# Nanobody mutations against a bacterial HEPN domain protein

The target was a bacterial HEPN domain protein, with this sequence: MSEQVEKWLLKAEHDLIVARNESKIEGAPTDVICFHCQQAVEKYLKAFLTHHQVDMRRTHNIAELLTLCIEKDRDFEELKKRRIYELTIYAVQVRYPDDFYIPSPEETTEALTMAEYTRAFVMRKLS

The starting nanobody (VHH), numbered sequentially along its chain, was: EVQLVESGGGVVQPGGSLRLSCVASRIDFPPLFMAWYRQTPGNQRDWLATITVGGFTKYADSVKGRFTVSRDNAKNTVYLQMNSLRPEDTALYYCRDLIGEYWGQGTLVTVSS

Structure prediction before any mutation:
């Protein structure tokens, strides 16, 4: 596993640690939890693409990264079925404070589930 | 690249209603994070409402209770239902894809007697 792949994985793990820890706190900011779920997923996908030396310079969101992952390994269609690309909303709201919204507990649980599933999926592909 | 086309604008009397549509094309995934804006001459575009792919909505105070944003994911379409229209609602109305930062070309709404 290359040094750059390990760096992506480490950063993704840090985001997921933050999301998990915040989710255990009552009244924790769900927008922050979901943001870190989105960040983790993006970085796990980047780790996979980096491992396969795929050019991702033209990608701007999870949907585009996922499309490249699917082209490389069709098993990534499973992540599309789980709608992981919807997490991108949680990263974009930081650019548009006028459009800020607070994710529900149900949305937050789904974001965590998506991030955990993506982690397990990518780690199996890289093992 | 996403293309956005607004429609449904027109001339309506005060107290009337209009329903605007925004159709997204050239996309492989449903539009995730969409908003409506409006613009009067000489001013910046004002945010009105936002809708997520999951159906969460948020409104500017100026339109809350009068405007409703909704979507039909099968048609990649977002709607703005505008009720109890006032002359100050006269503007060019835009939809925007907040993920890719794309704008439609706008549809004109005129509220006058």
């Amino acid at each position: 596993m290359s040094e750059q792949v390990e760096k992506w994985l480490l950063k993704a793990e840090h985001d997921l640690i933050v999301a998990r820890n915040e989710s255990k706190i009552e009244g924790a900011p769900t927008d922050v939890i979901c943001f870190h779920c989105q960040q983790a997923v993006e970085k796990y996908l980047k780790a996979f693409l980096t491992h396969h030396q795929v050019d991702m310079r033209r990608t701007h969101n999870i949907a585009e990264l996922l499309t490249l992952c699917i082209e490389k390994d069709r098993d990534f269609e499973e992540l599309k079925k789980r709608r992981i690309y919807e997490l991108t909303i949680y990263a974009v709201q930081v650019r548009y404070p006028d459009d800020f919204y607070i994710p529900s507990p149900e949305e937050t649980t789904e974001a965590l589930t998506m991030a955990e599933y993506t982690r397990a999926f990518v780690m199996r592909k890289l093992s | 690249e996403v293309q956005l086309v607004e429609s449904g604008g027109g001339v309506v009397q005060p107290g009337g209603s209009l329903r605007l549509s925004c159709v997204a094309s050239r996309i492989d995934f449903p539009p995730l994070f969409m908003a409506w804006y409006r613009q009067t001459p000489g001013n910046q575009r004002d945010w009105l409402a936002t809708i997520t792919v999951g159906g969460f909505t948020k409104y500017a105070d100026s339109v809350k209770g009068r405007f409703t944003v909704s979507r039909d994911n099968a048609k990649n379409t977002v709607y703005l239902q505008m009720n109890s229209l006032r002359p100050e609602d006269t503007a060019l109305y835009y939809c925007r894809d907040l993920i890719g930062e794309y704008w439609g070309q706008g549809t004109l709404v005129t509220v006058s007697s």

All structures and changes in binding described here were predicted computationally, and none was measured in the laboratory.

## 1. F29R and P30K

F29R with P30K gave a probable large impairment of binding relative to the starting design, the first parent. In CDR1, Phe29 had rested against target Ala63, Lys80 and Tyr85, with Pro30 also meeting Tyr85. The variant could not be placed reliably on the target. Two flexible cations may have been poor substitutes for rings on this largely nonpolar patch, particularly near Lys80.

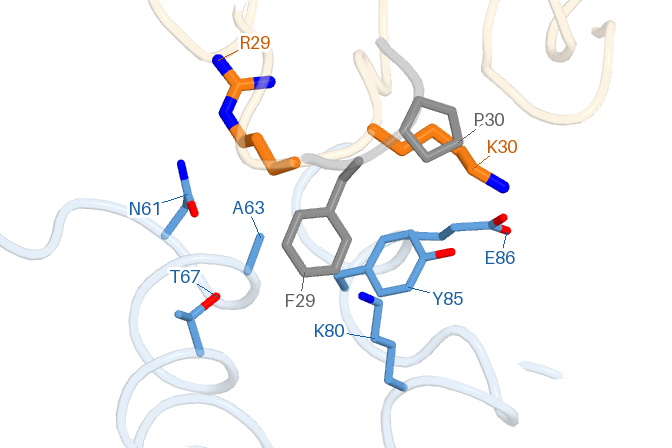
F29R and P30K overlaid on the parent's pose near target Ala63, Lys80 and Tyr85, with old side chains gray, new ones orange and target residues blue. Only one of the repeated predictions is pictured each time, with dashes for its possible hydrogen bonds; the text counts only contacts that most of the models share.

## 2. R96V and E101F

With R96V and E101F in CDR3, the binder likely ranked far below the parent. Binder Arg96 had only grazed target Tyr96, whereas Glu101 had formed a salt bridge with target Arg95 and a hydrogen bond to Tyr96. No dependable complex emerged. Phenylalanine can make neither bond, which offered a plausible explanation, although R96V may have contributed.

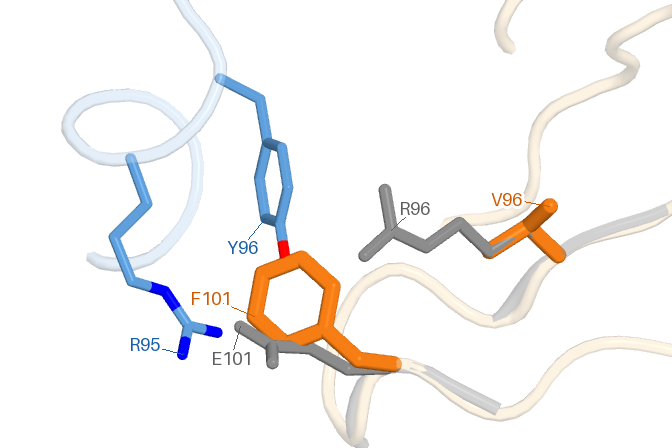
R96V and E101F overlaid on the parent's pose beside target Arg95 and Tyr96.

## 3. L32M and I99K

For the binder carrying L32M and I99K, predicted association was strongly disfavored relative to the parent. Leu32 in CDR1 had touched target Tyr85, Glu86 and Ile89, and Ile99 in CDR3 had covered target Thr88 and Val92. The variant's binding mode was uncertain. Methionine preserved nonpolar character, so the likelier difficulty was a lysine charge on an uncharged helical surface close to target Arg95.

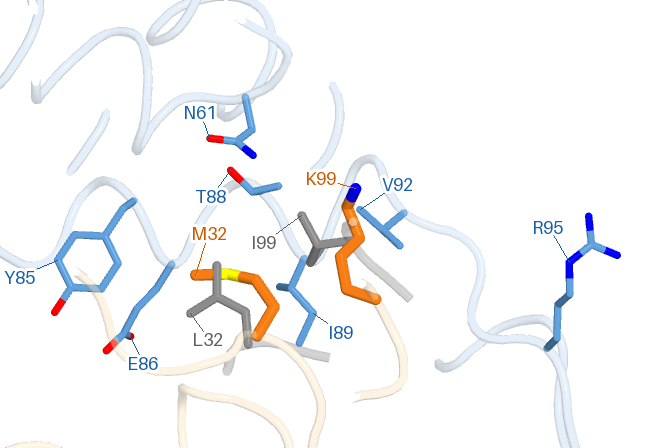
L32M and I99K with target Tyr85, Glu86, Thr88, Ile89, Val92 and Arg95.

## 4. L98A

When L98A was made, recognition of the target was predicted to deteriorate sharply. Leu98 in CDR3 had made only marginal contact with target Val92, Arg95 and Tyr96, yet shortening it alone left no reliable pose. Those light contacts did not explain so large an effect. The side chain may have filled space at the interface or supported the loop's shape.

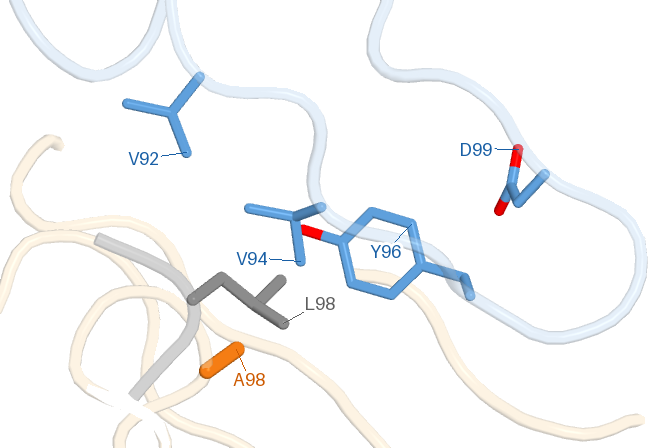
L98A near target Val92, Tyr96 and Asp99.

## 5. F29M and F56L

With F29M and F56L, the binder was expected to grip the target less well than the parent. Phe29 had occupied the patch at target Ala63, Lys80 and Tyr85, while Phe56 in CDR2 had leaned on target Tyr101. The variant's position was unresolved. Both replacements were hydrophobic, suggesting that a flat aromatic face mattered at one site or both.

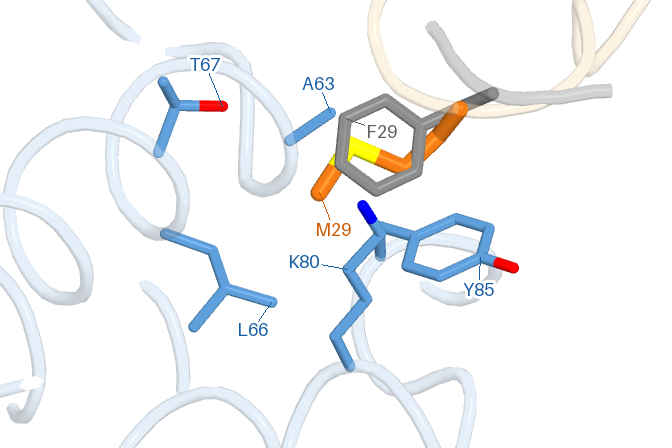
F29M among target Ala63, Leu66, Lys80 and Tyr85.

## 6. L98R and I99V

L98R with I99V gave a probable improvement in binding. Where Leu98 had hardly engaged, Arg98 formed a salt bridge with target Asp99, lay against target Tyr96 and made a backbone hydrogen bond with target Arg95. Val99 kept the contacts of Ile99 with target Thr88 and Val92. Elsewhere, binder Phe33 reached target Gln93, and Leu32 left target Ile89.

Arginine seemed well suited to this site, offering a long stem for the aromatic ring and a positive tip for the carboxylate, although its effect was not separated from that of I99V. Both mutations were carried into the new parent.

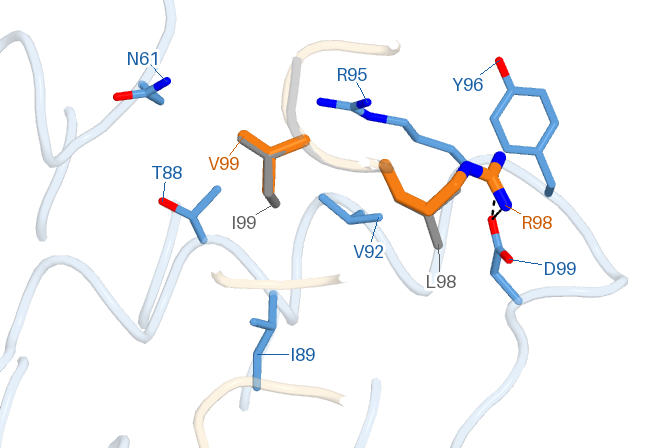
L98R and I99V with target Thr88, Val92, Arg95, Tyr96 and Asp99.

## 7. F56M and V99W

With F56M and V99W, the binder likely ranked well below the parent. Phe56 had contacted target Tyr101, and Val99 had sat against target Thr88 and Val92. No trustworthy arrangement was found for the variant. The indole may have been too large for a site that accommodated valine and isoleucine, and losing the ring at position 56 may have added to the cost.

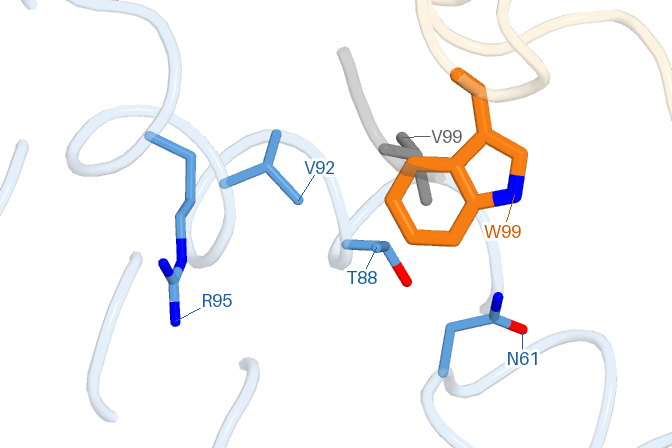
V99W beside target Thr88, Val92 and Arg95.

## 8. P30T and R98G

For the binder carrying P30T and R98G, modelled association was much less favorable than for the parent. Pro30 had touched target Tyr85, and Arg98 had engaged target Arg95, Tyr96 and Asp99. The variant did not dock convincingly. Glycine removed the side chain needed for the salt bridge, echoing the truncation in step 4, and both mutations may have loosened their loops.

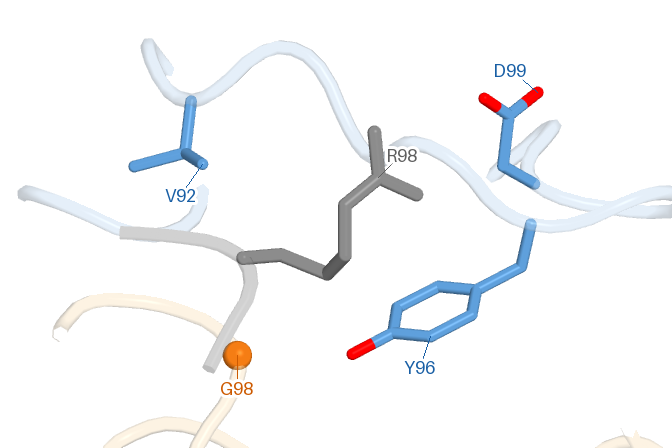
R98G near target Val92, Tyr96 and Asp99.

## 9. F33I and V99R

After F33I and V99R, predicted recognition deteriorated greatly. Phe33 in CDR1 had spanned target Ile89, Val92, Gln93 and Asp99, and Val99 had covered target Thr88 and Val92. The new contacts could not be assigned with confidence. Isoleucine probably lacked the ring's reach, while arginine, like the lysine of step 3, would have brought positive charge to a small uncharged site.

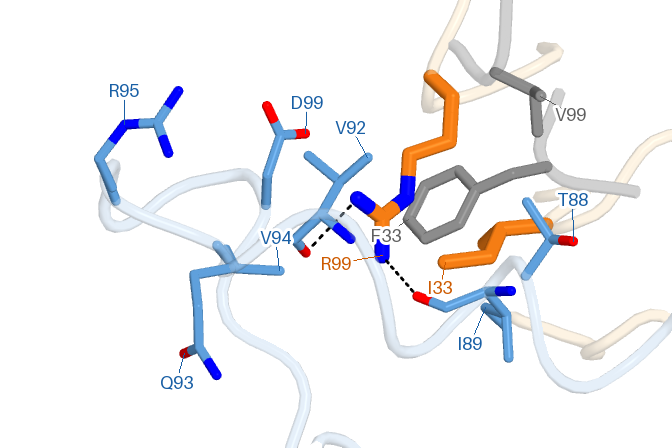
F33I and V99R with target Thr88, Ile89, Val92, Gln93 and Asp99.

## 10. F56Y and R98F

With F56Y and R98F, the binder was predicted to hold the target more weakly than the parent. Tyr56 preserved the contact with target Tyr101. Phe98 lay against target Tyr96 and Asp99, but lacked the salt bridge and backbone hydrogen bond of Arg98.

Binder Trp47 and Thr50 gained hydrogen bonds to target Asp99, and Leu32 replaced Phe33 against target Ile89. Binder Lys58 lost a hydrogen bond to the backbone of target Phe100. The new bonds apparently did not compensate for the losses, of which the charge pair was plausibly the most important.

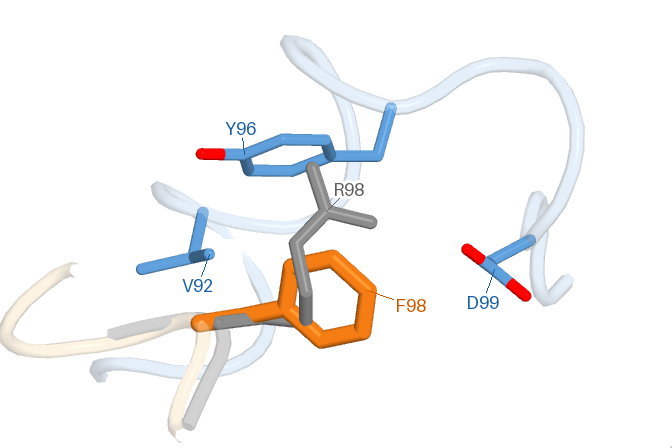
R98F beside target Val92, Tyr96 and Asp99.

## 11. V53R and F56N

V53R with F56N in CDR2 gave a probable severe impairment of binding. Val53 had touched target Glu86, and Phe56 had met target Tyr101. Although arginine could in principle pair with that glutamate, no credible complex was obtained. Replacing two nonpolar side chains with polar ones may have removed packing that this loop needed.

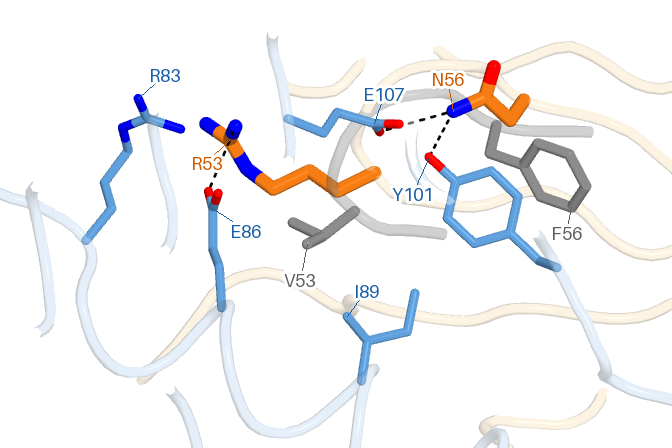
V53R and F56N near target Glu86, Ile89 and Tyr101.

## 12. F33Y

With F33Y, the binder likely ranked above the parent. Tyr33 retained the ring contacts with target Val92 and Gln93, gave up Ile89, and formed a hydrogen bond to target Asp99, which phenylalanine had merely touched. Binder Thr50 also bonded to that aspartate and Trp47 settled against it. Leu32 regained target Ile89, while Val99 lost target Val92.

This single mutation isolated the effect of one hydroxyl, which probably helped by giving the carboxylate a polar partner while keeping the aromatic surface. F33Y was carried forward.

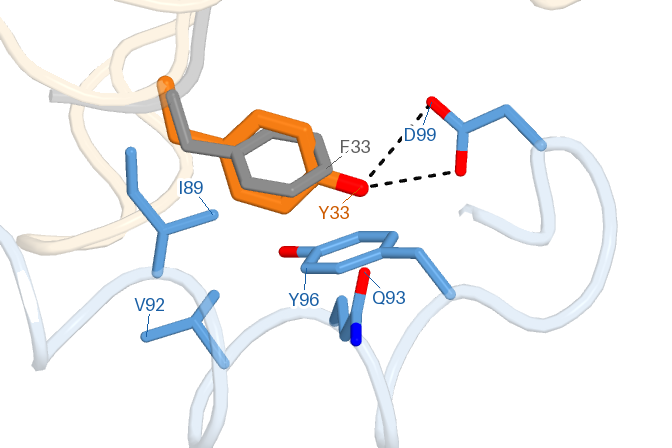
F33Y with target Ile89, Val92, Gln93 and Asp99.

## 13. F56M and R96T

For the binder carrying F56M and R96T, computed association was disfavored relative to the parent. Met56 still reached target Tyr101, whereas Thr96 lost the faint contact of Arg96 with target Tyr96. Binder Tyr33 added packing against target Ile89 and Asp99, and Trp47 against target Asp98. These contacts did not clearly account for the decline, though methionine may have matched Tyr101 less well than a ring.

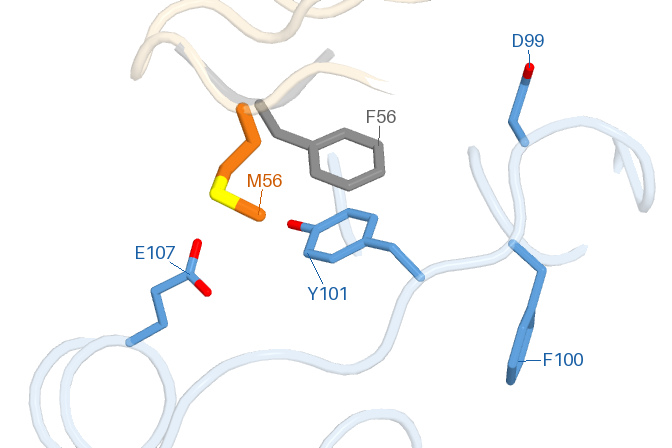
F56M near target Asp99, Phe100 and Tyr101.

## 14. Y33A and K58E

When Y33A and K58E were introduced, recognition was expected to deteriorate substantially. Ala33 only brushed target Ile89, losing the contacts with Val92 and Gln93 and the hydrogen bond to Asp99. In CDR2, Glu58 touched target Asp99 as Lys58 had, but now placed like charges together. Binder Leu32 and Val99 lost target Ile89 and Thr88, respectively, and the salt bridge from Glu101 to target Arg95 broke. A central gap and charge repulsion could both have unsettled the interface.

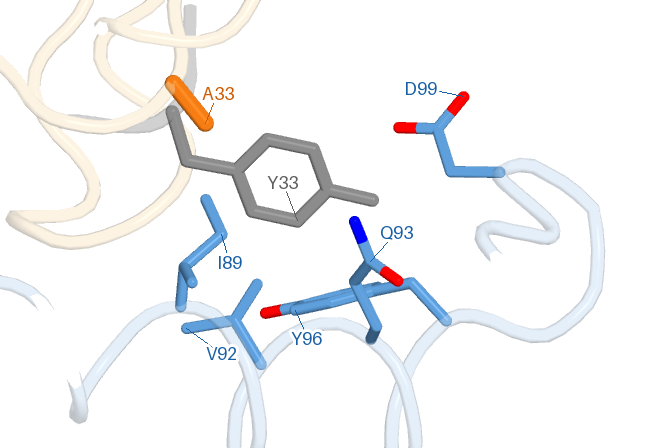
Y33A with target Ile89, Val92, Gln93 and Asp99.

## 15. P30T and Y33W

With P30T and Y33W, the binder's predicted grip was far weaker than the parent's. Thr30 did not maintain the contact of Pro30 with target Tyr85. Trp33 covered target Ile89, Val92, Gln93 and Asp99, but without the tyrosine's hydrogen bond. Binder Thr50 and Trp47 also lost their interactions with Asp99, and Leu32 left target Ile89, although Val99 recovered target Val92. Broader coverage apparently could not offset the loss of the polar bonds, the proline, or both.

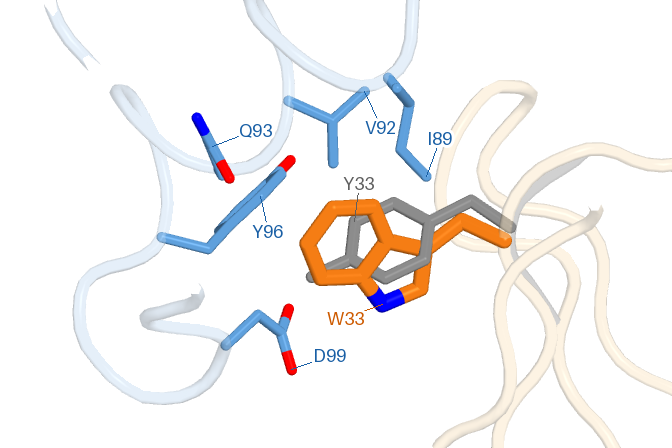
Y33W with target Ile89, Val92, Gln93 and Asp99.

## 16. T50V and T52I

T50V with T52I in CDR2 gave a probable large improvement in binding. Val50 stayed against target Asp99 but gave up the threonine's hydrogen bond. Ile52 kept the contact of Thr52 with target Ile89 and extended to target Tyr101. Binder Tyr33 and Val53 gained target Ile89 and Phe56 gained target Asp99, while Leu32 and Trp47 lost those same two residues, respectively.

The more hydrophobic loop probably fitted the surface between Ile89 and Tyr101 better, and Asp99 still had Tyr33 and Arg98 as polar partners. Neither mutation was tested alone, and both entered the new parent.

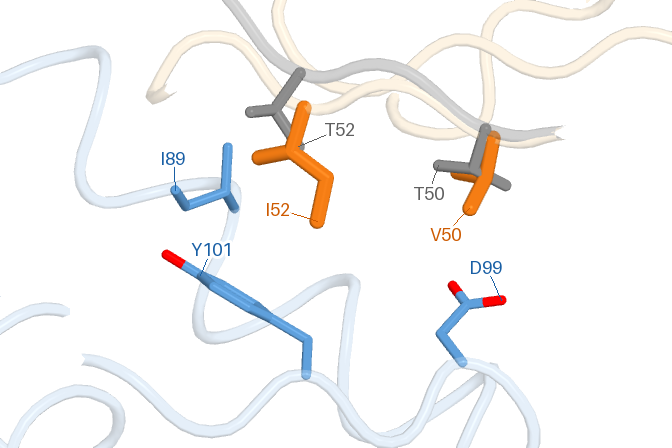
T50V and T52I with target Ile89, Asp99 and Tyr101.

## 17. V53M and R98W

With V53M and R98W, the binder likely ranked far beneath the parent. Val53 had contacted target Glu86 and Ile89, and Arg98 had engaged target Arg95, Tyr96 and Asp99. The variant had no well-defined placement. Tryptophan could not supply the salt bridge, as with phenylalanine in step 10, and either enlarged side chain may have crowded the interface.

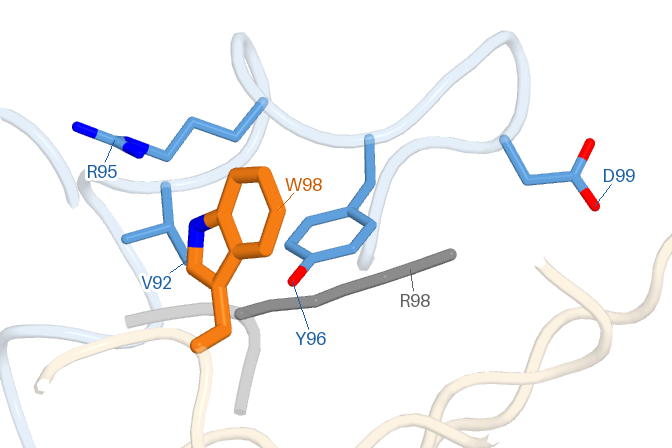
R98W beside target Val92, Arg95, Tyr96 and Asp99.

## 18. F29K and E101S

For the binder carrying F29K and E101S, predicted association was heavily disfavored relative to the parent. Phe29 had nestled among target Ala63, Leu66, Lys80 and Tyr85, and Glu101 had bonded to target Arg95 and Tyr96. No reliable binding mode remained. Consistent with steps 1 and 2, removing the aromatic anchor, the acidic one, or both probably caused the decline.

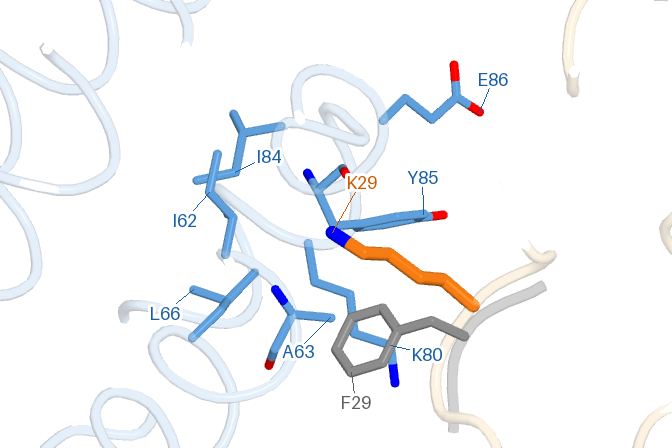
F29K overlaid on the parent's pose among target Ala63, Leu66, Lys80 and Tyr85.

## 19. Y33R and R96F

After Y33R and R96F, modelled recognition deteriorated markedly. Arg33 formed a salt bridge with target Asp99 but lost the tyrosine's contacts with Ile89, Val92 and Gln93. Phe96 met target Tyr96 more fully than Arg96 had. Binder Arg98 gained a salt bridge to target Asp98 and lost its backbone hydrogen bond with Arg95, while Ile52 and Val53 both left target Ile89. Extra charge pairs seemed a poor exchange for the nonpolar packing on this helix.

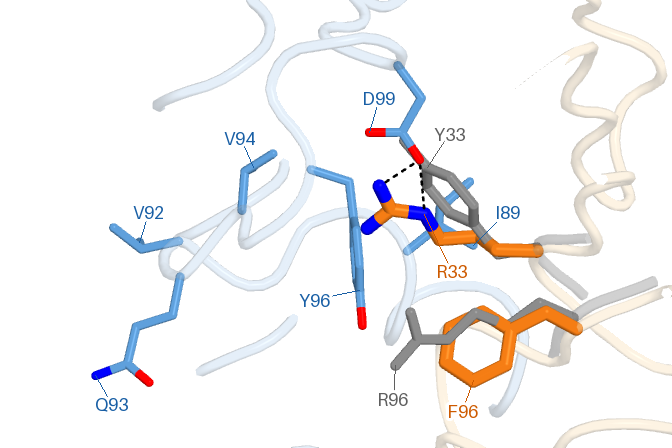
Y33R and R96F with target Ile89, Val92, Gln93, Tyr96 and Asp99.

## Final design and the target's preferences

The best design came from step 16 and carried F33Y, T50V, T52I, L98R and I99V. It was predicted to bind far better than the starting nanobody, through a confidently modelled interface.

Its sequence was: EVQLVESGGGVVQPGGSLRLSCVASRIDFPPLYMAWYRQTPGNQRDWLAVIIVGGFTKYADSVKGRFTVSRDNAKNTVYLQMNSLRPEDTALYYCRDRVGEYWGQGTLVTVSS

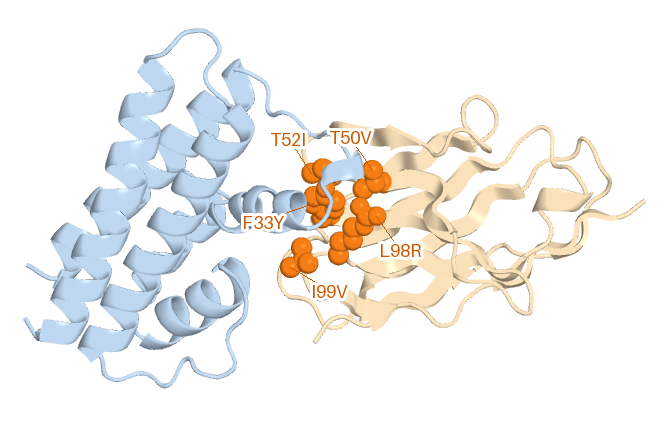
The final complex, with the target pale blue, the binder pale orange and side chains that differ from the start shown as orange spheres.

The predictions favored a hydrophobic core over target Ile89, Val92 and Tyr101. Binder Tyr33 was central, combining an aromatic face with a hydrogen bond to target Asp99. Around it, the preferred design used compact branched side chains at positions 50, 52 and 53, phenylalanine at 56 against target Tyr101, and valine at 99 against target Thr88 and Val92. Phe29, Pro30 and Leu32 covered the neighboring patch around target Tyr85.

The predictions also favored charges matched to the target's own: binder Arg98 opposite Asp99, binder Glu101 opposite Arg95, and Lys58 beside target Asp98 and Asp99. They disfavored shortening residue 98 to alanine, and variants with aromatics at 98, cations at 29, 33 or 99, tryptophan at 33 or 99, an acid at 58, or no ring at 29 or 56. Only L98A and F33Y were tested singly, so the other preferences remained inferences from paired mutations.